The target is the large ribosomal subunit protein uL23 from Euryarchaeota: MILKYPYATEKASMIVERDGQLQFIVDRKASKGQIKVAIEKMFDQPVTRVRTLMNNRGEKKAMVSFSNPKAAEEILSRLGIM

The starting binder is an antibody Fv: VH: QVQLQESGPGLVKPSETLSLTCTVSGFDFYYQSYHWVRQAPGKGLEWLGVIYYKGNTEYNTPFTSRLTISVDTSKNQFSLKLSSVTAADTAVYYCARGKLSTLHHWGQGTLVTVSS VL: EIVLTQSPDFQSVTPKEKVTITCRASQSVYQDLHWYQQKPDQSPKLLIKHASWLASGIPSRFSGSGSGTDFTLTINSLEAEDAATYYCQQYDSKRLTFGQGTKLEIK

Here is the predicted structure of the unmutated complex.
Amino acid sequence: MILKYPYATEKASMIVERDGQLQFIVDRKASKGQIKVAIEKMFDQPVTRVRTLMNNRGEKKAMVSFSNPKAAEEILSRLGIM
Amino acid sequence: QVQLQESGPGLVKPSETLSLTCTVSGFDFYYQSYHWVRQAPGKGLEWLGVIYYKGNTEYNTPFTSRLTISVDTSKNQFSLKLSSVTAADTAVYYCARGKLSTLHHWGQGTLVTVSS
Amino acid sequence: EIVLTQSPDFQSVTPKEKVTITCRASQSVYQDLHWYQQKPDQSPKLLIKHASWLASGIPSRFSGSGSGTDFTLTINSLEAEDAATYYCQQYDSKRLTFGQGTKLEIK
Repeated sequence: MILKYPYATEKASMIVERDGQLQFIVDRKASKGQIKVAIEKMFDQPVTRVRTLMNNRGEKKAMVSFSNPKAAEEILSRLGIM
Repeated sequence: QVQLQESGPGLVKPSETLSLTCTVSGFDFYYQSYHWVRQAPGKGLEWLGVIYYKGNTEYNTPFTSRLTISVDTSKNQFSLKLSSVTAADTAVYYCARGKLSTLHHWGQGTLVTVSS
Repeated sequence: EIVLTQSPDFQSVTPKEKVTITCRASQSVYQDLHWYQQKPDQSPKLLIKHASWLASGIPSRFSGSGSGTDFTLTINSLEAEDAATYYCQQYDSKRLTFGQGTKLEIK
């Protein structure tokens, strides 16, 4: 399973509103290409960019940008997070 | 394979409440959105509203005072109630399932006639 | 509210011709413009999503293009079964709207 769960802190919510980037905790072995495909399949939204980093807990975090800059905020709203 | 089926009375009296249910096979409520759309005879498609997994809803502006959409996950169903109906509410009513901005699967539609 | 205006409202077409239908949005919808086909007495069917992504099972003679406010649906060699009404659709986070529809009939 590539996508684990949305990263939904107060800081992450402010980044979504400011930068339009969805943050997700993903499988540590997942490539940027695999993450893009998984996000597009799950949310049906074109992805323009994926960035990844490892957090302090050894989890891989993906920062996902969409062709529609409002898509990340809408995804979180529909999930009941924002 | 996802299938949606509308059910409910085909005839409703003016001023009463129109009530419809959509049964969804292959129900996966998480990350899916469940919509009601109607089409008056000979007219275009009109979106009524949507309900999401957590139960939050969005209603089209003309309907915010009359429309309620609800979900019963134990029965794989979501429902429409439209109060104070008039002849203008006569239409084929469709339920649909989608993701964010698209409507991937549609029911066959059910005609509801509002008549005295 | 974002208004979608389709053109033409109606077109009589000959099989094997190339057919073009347009949809104009009153404000930018980016690439989130989707097309549906509705044959007589049938439910709508998703045809194209995100301006140009062909939906599963849709023949390759259908294509879409555009971004922002101006979008085009093209049928590259019309078949008789393509006689239908076509709708564009957008969603702006609060409201989902459809265009008024374009009806294609076979000459």

Numbering is sequential along each chain. The site spans two helical stretches of the target, Glu40 to Phe43 and Ala71 to Leu79, and the loop residues Asp44 to Pro46 and Ser67 to Pro69. All structures and outcomes here are computed predictions, not measurements.

## Design 1

Problem: Heavy-chain Tyr31 rests against target Met42, Phe43 and Leu79, while light-chain Asp92 has no stable contact. What does heavy-chain Y31F + light-chain D92L do?

Solution: It is predicted to strengthen binding and becomes the working design. Heavy-chain Phe31 meets target Phe43, Ile75, Arg78 and Leu79, and light-chain Leu92 grazes target Asn68. Phenylalanine plausibly suits this largely hydrophobic patch, but either substitution could be responsible.

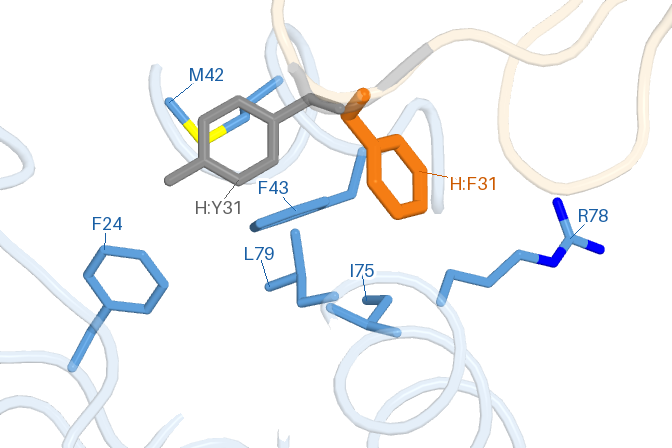
Heavy-chain Y31F near target Phe43, Ile75 and Leu79, with the old side chain gray, the new one orange and target residues blue. Each close-up shows one of several predicted models, with close polar atoms joined by dashes; a bond that most other predictions lack is treated as absent in the text.

## Design 2

Problem: Heavy-chain Phe31 occupies that patch, and light-chain Ser93 brushes target Glu74. How does heavy-chain F31Y + light-chain S93N fare?

Solution: Predicted affinity is essentially unchanged, so the working design stays. The tyrosine covers much the same patch and hydrogen-bonds to the backbone of target Phe43, while the asparagine finds no partner. Either ring seems acceptable here.

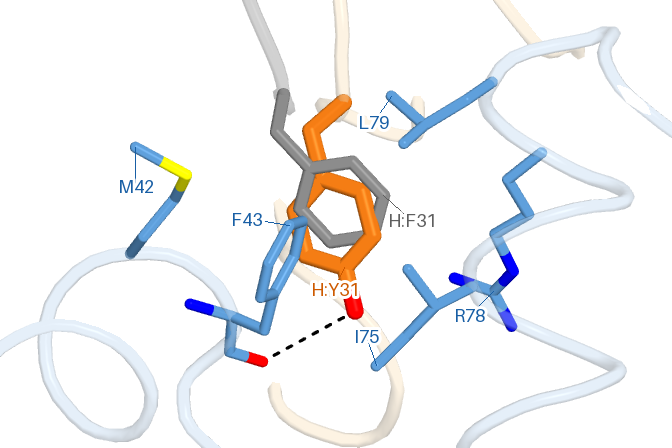
Heavy-chain F31Y near target Phe43, Ile75 and Leu79.

## Design 3

Problem: Light-chain Asp32 hydrogen-bonds to target Asn68, and light-chain Tyr91 lies against target Arg78. What follows from light-chain D32P + Y91D?

Solution: Predicted affinity decreases sharply, and no reliable complex emerges. Proline may distort its loop, or losing the tyrosine ring may remove support.

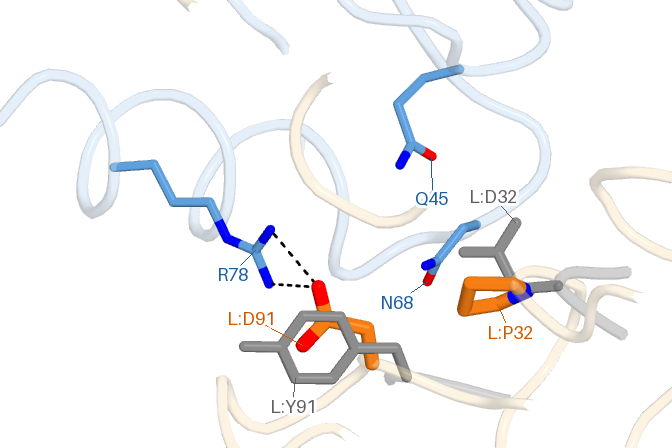
Light-chain D32P + Y91D with target Gln45, Asn68 and Arg78.

## Design 4

Problem: Light-chain Gln31 hydrogen-bonds to target Ser67. What happens with light-chain Q31V?

Solution: The substitution is predicted to boost binding and is carried forward. Valine only skims target Pro46 and Ser67. A compact nonpolar group may suit the nearby proline, though such light contacts hardly explain the gain.

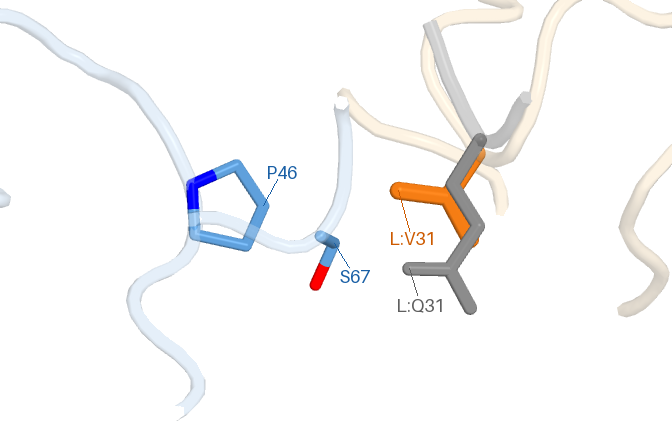
Light-chain Q31V beside target Pro46 and Ser67.

## Design 5

Problem: Heavy-chain Ser33 just reaches target Arg78. How does heavy-chain S33E compare?

Solution: It is predicted to weaken binding, although the glutamate forms a salt bridge with target Arg78. Stripping water from the carboxylate may cost more than the pairing returns.

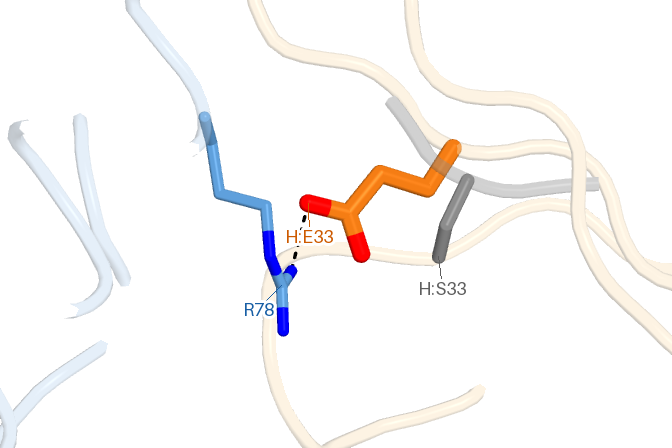
Heavy-chain S33E beside target Arg78.

## Design 6

Problem: Heavy-chain Phe31 covers the patch around target Phe43, and light-chain Tyr30 leans on target Asn68 and Pro69. What does heavy-chain F31N + light-chain Y30R do?

Solution: Predicted affinity decreases greatly, and the binder cannot be placed with confidence. Trading both rings for polar side chains probably sacrifices packing, though their shares are unknown.

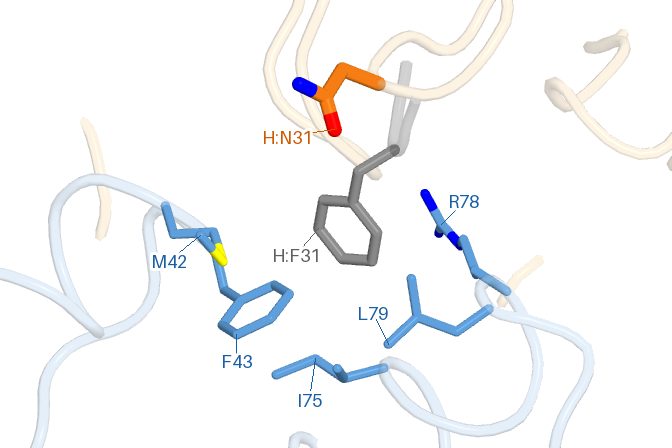
Heavy-chain F31N, laid onto the earlier design's pose, near target Phe43, Ile75 and Leu79.

## Design 7

Problem: Heavy-chain Leu100 nestles among target Gln45, Ala71, Glu74, Ile75 and Arg78, its backbone hydrogen-bonding to that arginine. What is the effect of heavy-chain L100S?

Solution: Predicted affinity decreases. Serine hydrogen-bonds to target Gln45 and the target Phe43 backbone, but these bonds apparently cannot replace leucine's nonpolar bulk.

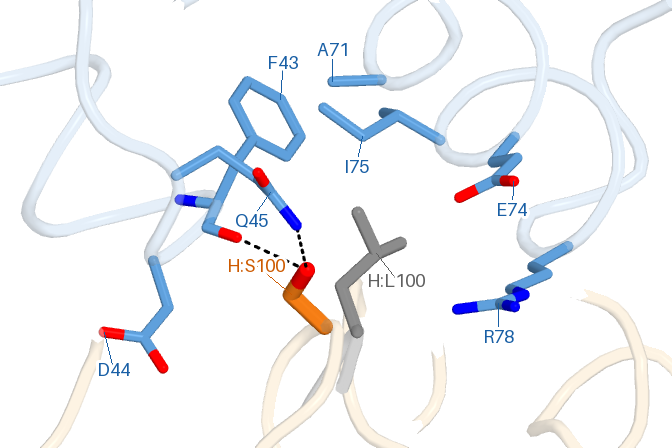
Heavy-chain L100S among target Phe43, Gln45 and Ile75.

## Design 8

Problem: Heavy-chain Leu100 sits in that pocket, while light-chain Trp53 covers target Glu40 and Pro46. What about heavy-chain L100P + light-chain W53Y?

Solution: The pair is predicted to diminish binding severely. The binder shifts, with the proline contacting target Phe43 and Arg78 and the tyrosine scarcely reaching target Pro46. Proline's rigid backbone may reshape the loop, but its effect is not isolated.

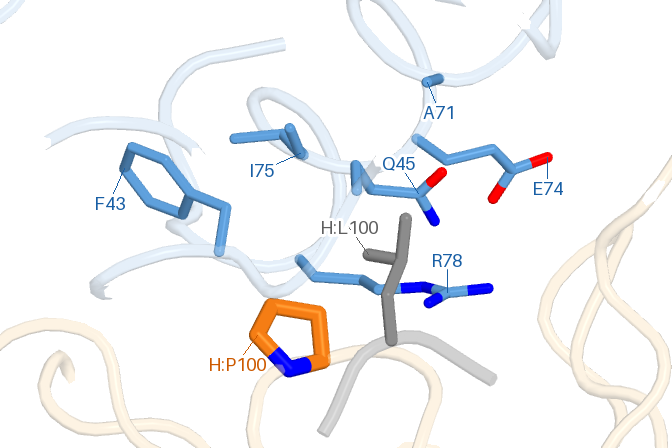
Heavy-chain L100P among target Phe43, Ile75 and Arg78.

## Design 9

Problem: Heavy-chain Leu100 contacts both acidic Glu74 and basic Arg78 on the target. How does heavy-chain L100K fare?

Solution: It is predicted to weaken binding greatly, leaving no trustworthy pose. The pocket probably resists a buried positive charge, especially beside an arginine.

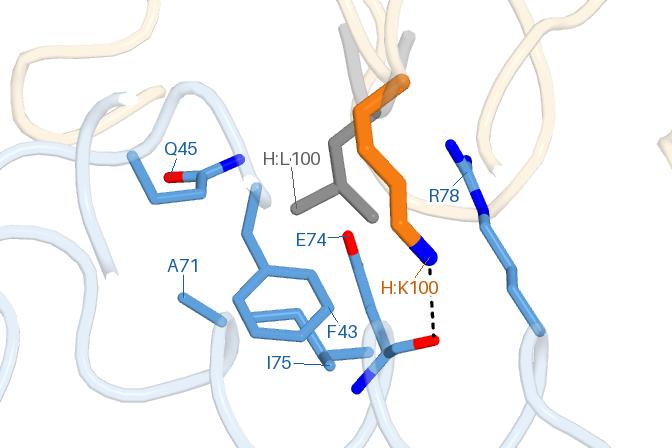
Heavy-chain L100K with target Glu74, Ile75 and Arg78.

## Design 10

Problem: Light-chain Trp53 lies over target Glu40 and Pro46. What does light-chain W53T change?

Solution: Predicted affinity holds about level, and the working design keeps tryptophan. Threonine makes no lasting contact, suggesting that the ring contributes little.

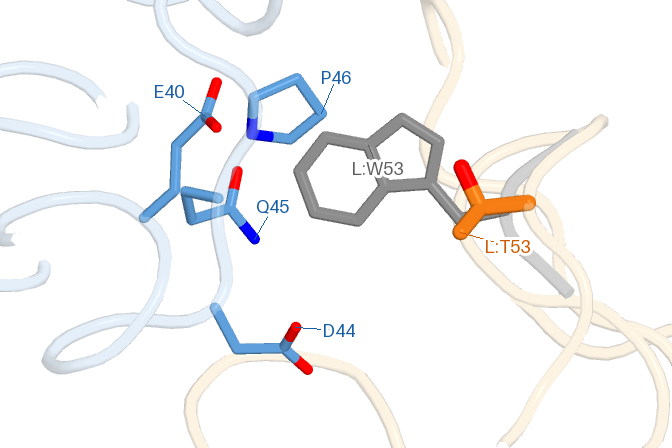
Light-chain W53T near target Glu40 and Pro46.

## Design 11

Problem: Heavy-chain Lys99 contacts target Asp44 and Arg78 and hydrogen-bonds to the target Lys41 backbone, while heavy-chain Leu100 fills the pocket. What comes of heavy-chain K99R + L100E?

Solution: Predicted affinity decreases steeply. The new arginine keeps the bond to target Lys41, and the glutamate forms a salt bridge with target Arg78 but approaches target Glu74. Repulsion and charge burial may contribute, as may lost packing by heavy-chain Phe31.

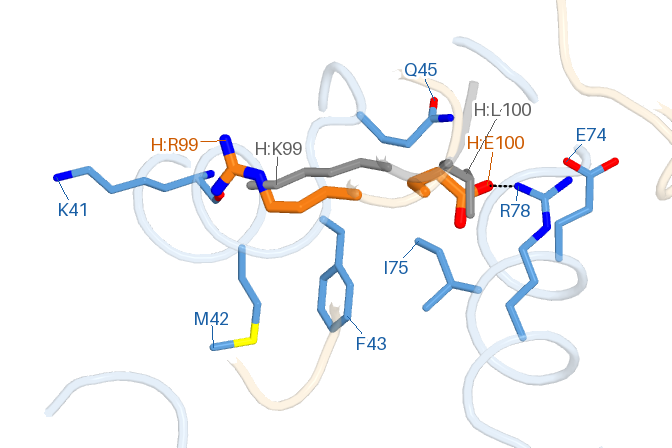
Heavy-chain K99R + L100E near target Lys41, Glu74 and Arg78.

## Design 12

Problem: Heavy-chain Tyr52 presses on target Arg78, and light-chain Tyr30 on target Asn68 and Pro69. How does heavy-chain Y52K + light-chain Y30H compare?

Solution: It is predicted to diminish binding markedly. The lysine lands near like-charged target Lys70, and the histidine only brushes target Ser67. Repulsion and lost aromatic packing are both plausible causes.

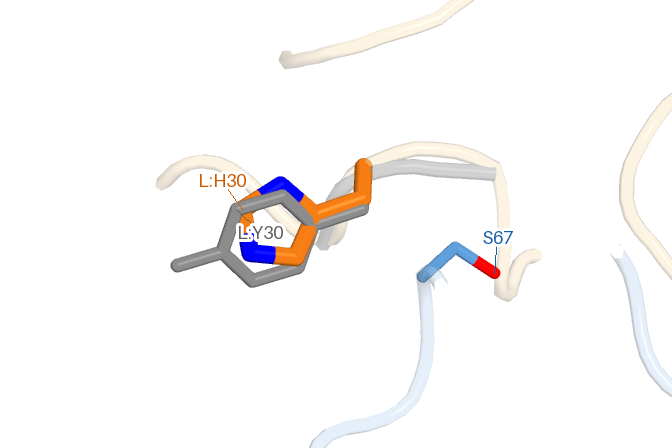
Light-chain Y30H near target Ser67, with the old binder laid onto the new pose.

## Design 13

Problem: Heavy-chain Ser33 grazes target Arg78, and heavy-chain Lys99 bonds to the target Lys41 backbone. What happens with heavy-chain S33Y + K99H?

Solution: Predicted affinity decreases sharply. The tyrosine hydrogen-bonds to target Arg78, but the histidine retains only faint contact with target Asp44. Histidine may lack lysine's reach, or tyrosine may crowd its neighbours.

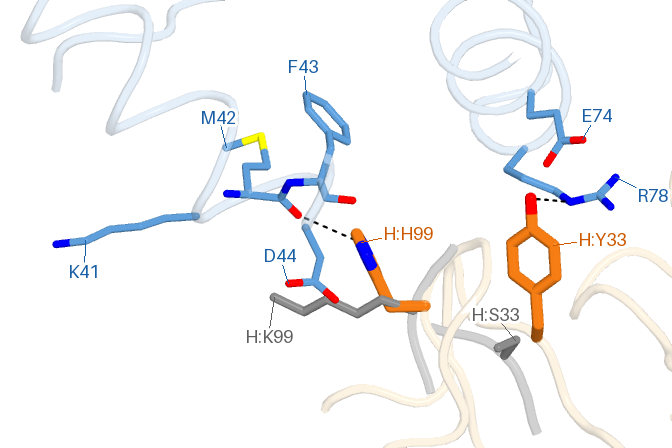
Heavy-chain S33Y + K99H near target Lys41, Asp44 and Arg78.

## Design 14

Problem: Heavy-chain Leu100 lies against target Ala71 and Ile75 in the pocket, and light-chain Ser93 now has no stable partner. What does heavy-chain L100F + light-chain S93N do?

Solution: Predicted affinity increases, and both substitutions join the working design. The phenylalanine contacts target Gln45, Ala71, Glu74 and Ile75 and keeps its backbone bond to target Arg78, while heavy-chain Lys99 gains a bond to the target Met42 backbone. The asparagine stays unengaged. The ring may fill the pocket better, though it is never tested alone.

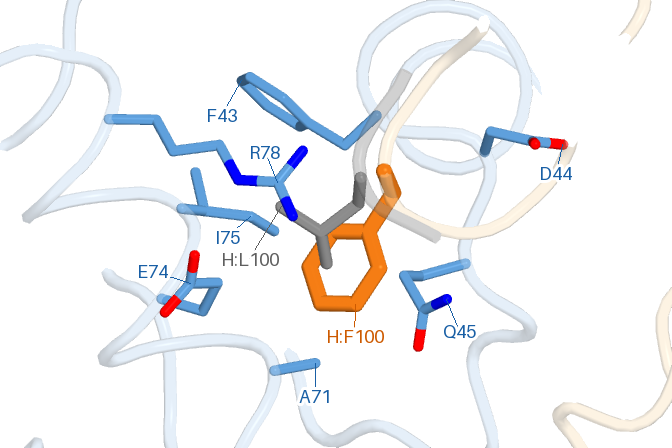
Heavy-chain L100F among target Gln45, Ala71, Glu74 and Ile75.

## Design 15

Problem: Heavy-chain His104 skims target Asp44, and light-chain Val31 now rests on target Pro46. What follows from heavy-chain H104K + light-chain V31S?

Solution: The pair is predicted to weaken binding greatly. Neither new residue holds a contact, and heavy-chain Phe31 loses target Ile75 and Arg78, suggesting a disturbance that spreads across the interface.

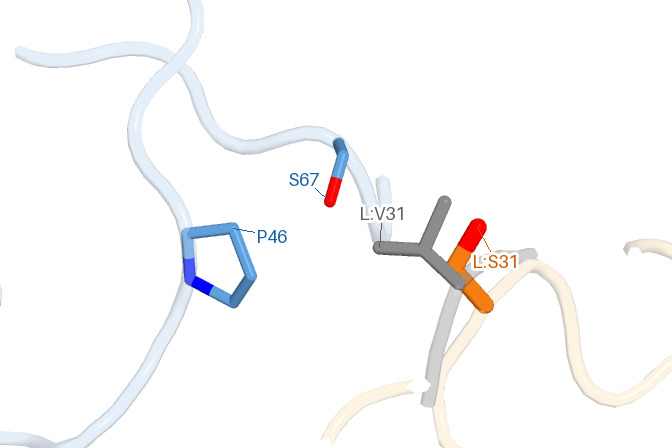
Light-chain V31S near target Pro46 and Ser67.

## Design 16

Problem: Heavy-chain Phe31 touches target Phe43, Ile75 and Arg78, and heavy-chain Tyr52 also meets that arginine. How does heavy-chain F31V + Y52F fare?

Solution: Predicted affinity decreases. Heavy-chain Phe52 preserves the arginine contact, but the valine merely grazes target Leu79. Valine may be too short for the patch, although the missing tyrosine hydroxyl could also matter.

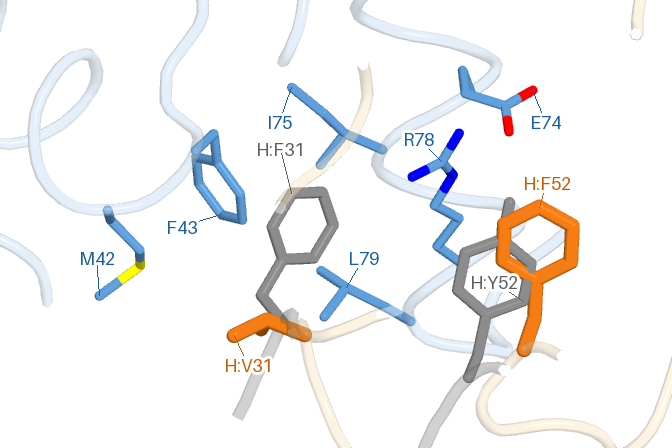
Heavy-chain F31V + Y52F near target Phe43, Arg78 and Leu79.

## Design 17

Problem: Heavy-chain Phe100 sits among target Gln45, Ala71, Glu74 and Ile75, and light-chain Val31 touches target Pro46. What about heavy-chain F100W + light-chain V31H?

Solution: It is predicted to diminish binding severely. The tryptophan lies against target Phe43, Ile75, Arg78 and Leu79, where heavy-chain Phe31 loses contacts, and the histidine just reaches target Ser67. Either newcomer may be too bulky.

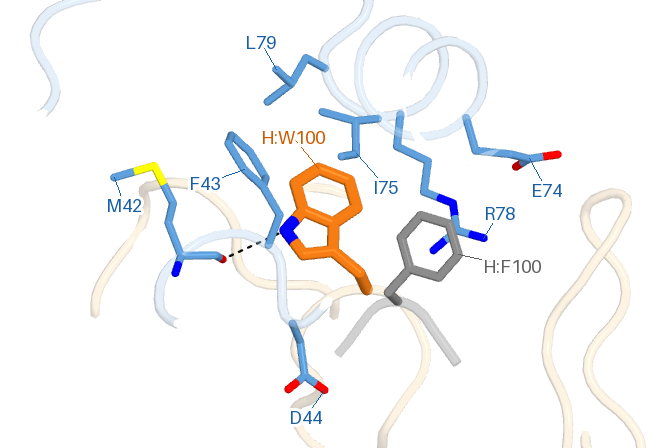
Heavy-chain F100W near target Phe43, Ile75, Arg78 and Leu79.

## What the predictions favor

Design 14 is the best overall, with far stronger predicted binding than the start. It carries heavy-chain Y31F + L100F and light-chain Q31V + D92L + S93N.

Its sequence is: VH: QVQLQESGPGLVKPSETLSLTCTVSGFDFYFQSYHWVRQAPGKGLEWLGVIYYKGNTEYNTPFTSRLTISVDTSKNQFSLKLSSVTAADTAVYYCARGKFSTLHHWGQGTLVTVSS VL: EIVLTQSPDFQSVTPKEKVTITCRASQSVYVDLHWYQQKPDQSPKLLIKHASWLASGIPSRFSGSGSGTDFTLTINSLEAEDAATYYCQQYLNKRLTFGQGTKLEIK

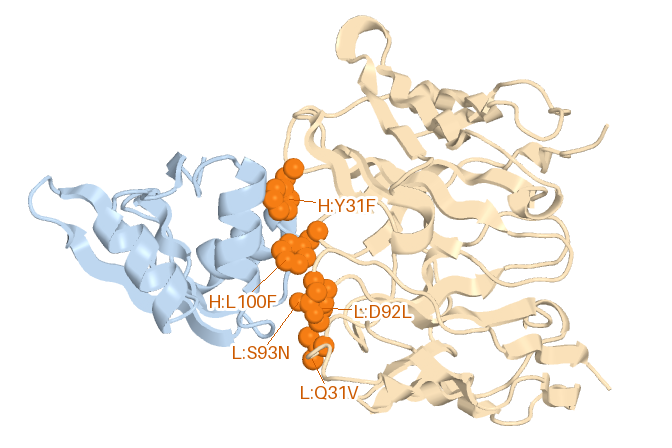
The final complex, with the target pale blue, the binder pale orange and side chains that differ from the start as orange spheres.

The predictions favor a hydrophobic centre. Heavy-chain position 100 suits phenylalanine or leucine against target Ala71 and Ile75, and heavy-chain position 31 suits an aromatic ring beside target Phe43. Light-chain position 31 prefers compact valine near target Pro46, whereas light-chain Trp53 appears replaceable.

The favored design also retains heavy-chain Tyr52 against target Arg78 and light-chain Tyr30 against target Asn68 and Pro69. Polar contacts surround the centre: heavy-chain Lys99 reaches the target Lys41 and Met42 backbone, light-chain Asp32 bonds to target Gln45 and Asn68, and heavy-chain Thr102 joins light-chain Lys49 and His50 around target Asp44.

The predictions disfavor serine or lysine at heavy-chain position 100 and glutamate at heavy-chain position 33. Paired substitutions also caution against proline, glutamate or tryptophan at heavy-chain position 100, and against shrinking heavy-chain Phe31. On this surface, well-fitted nonpolar packing appears more dependable than an added salt bridge.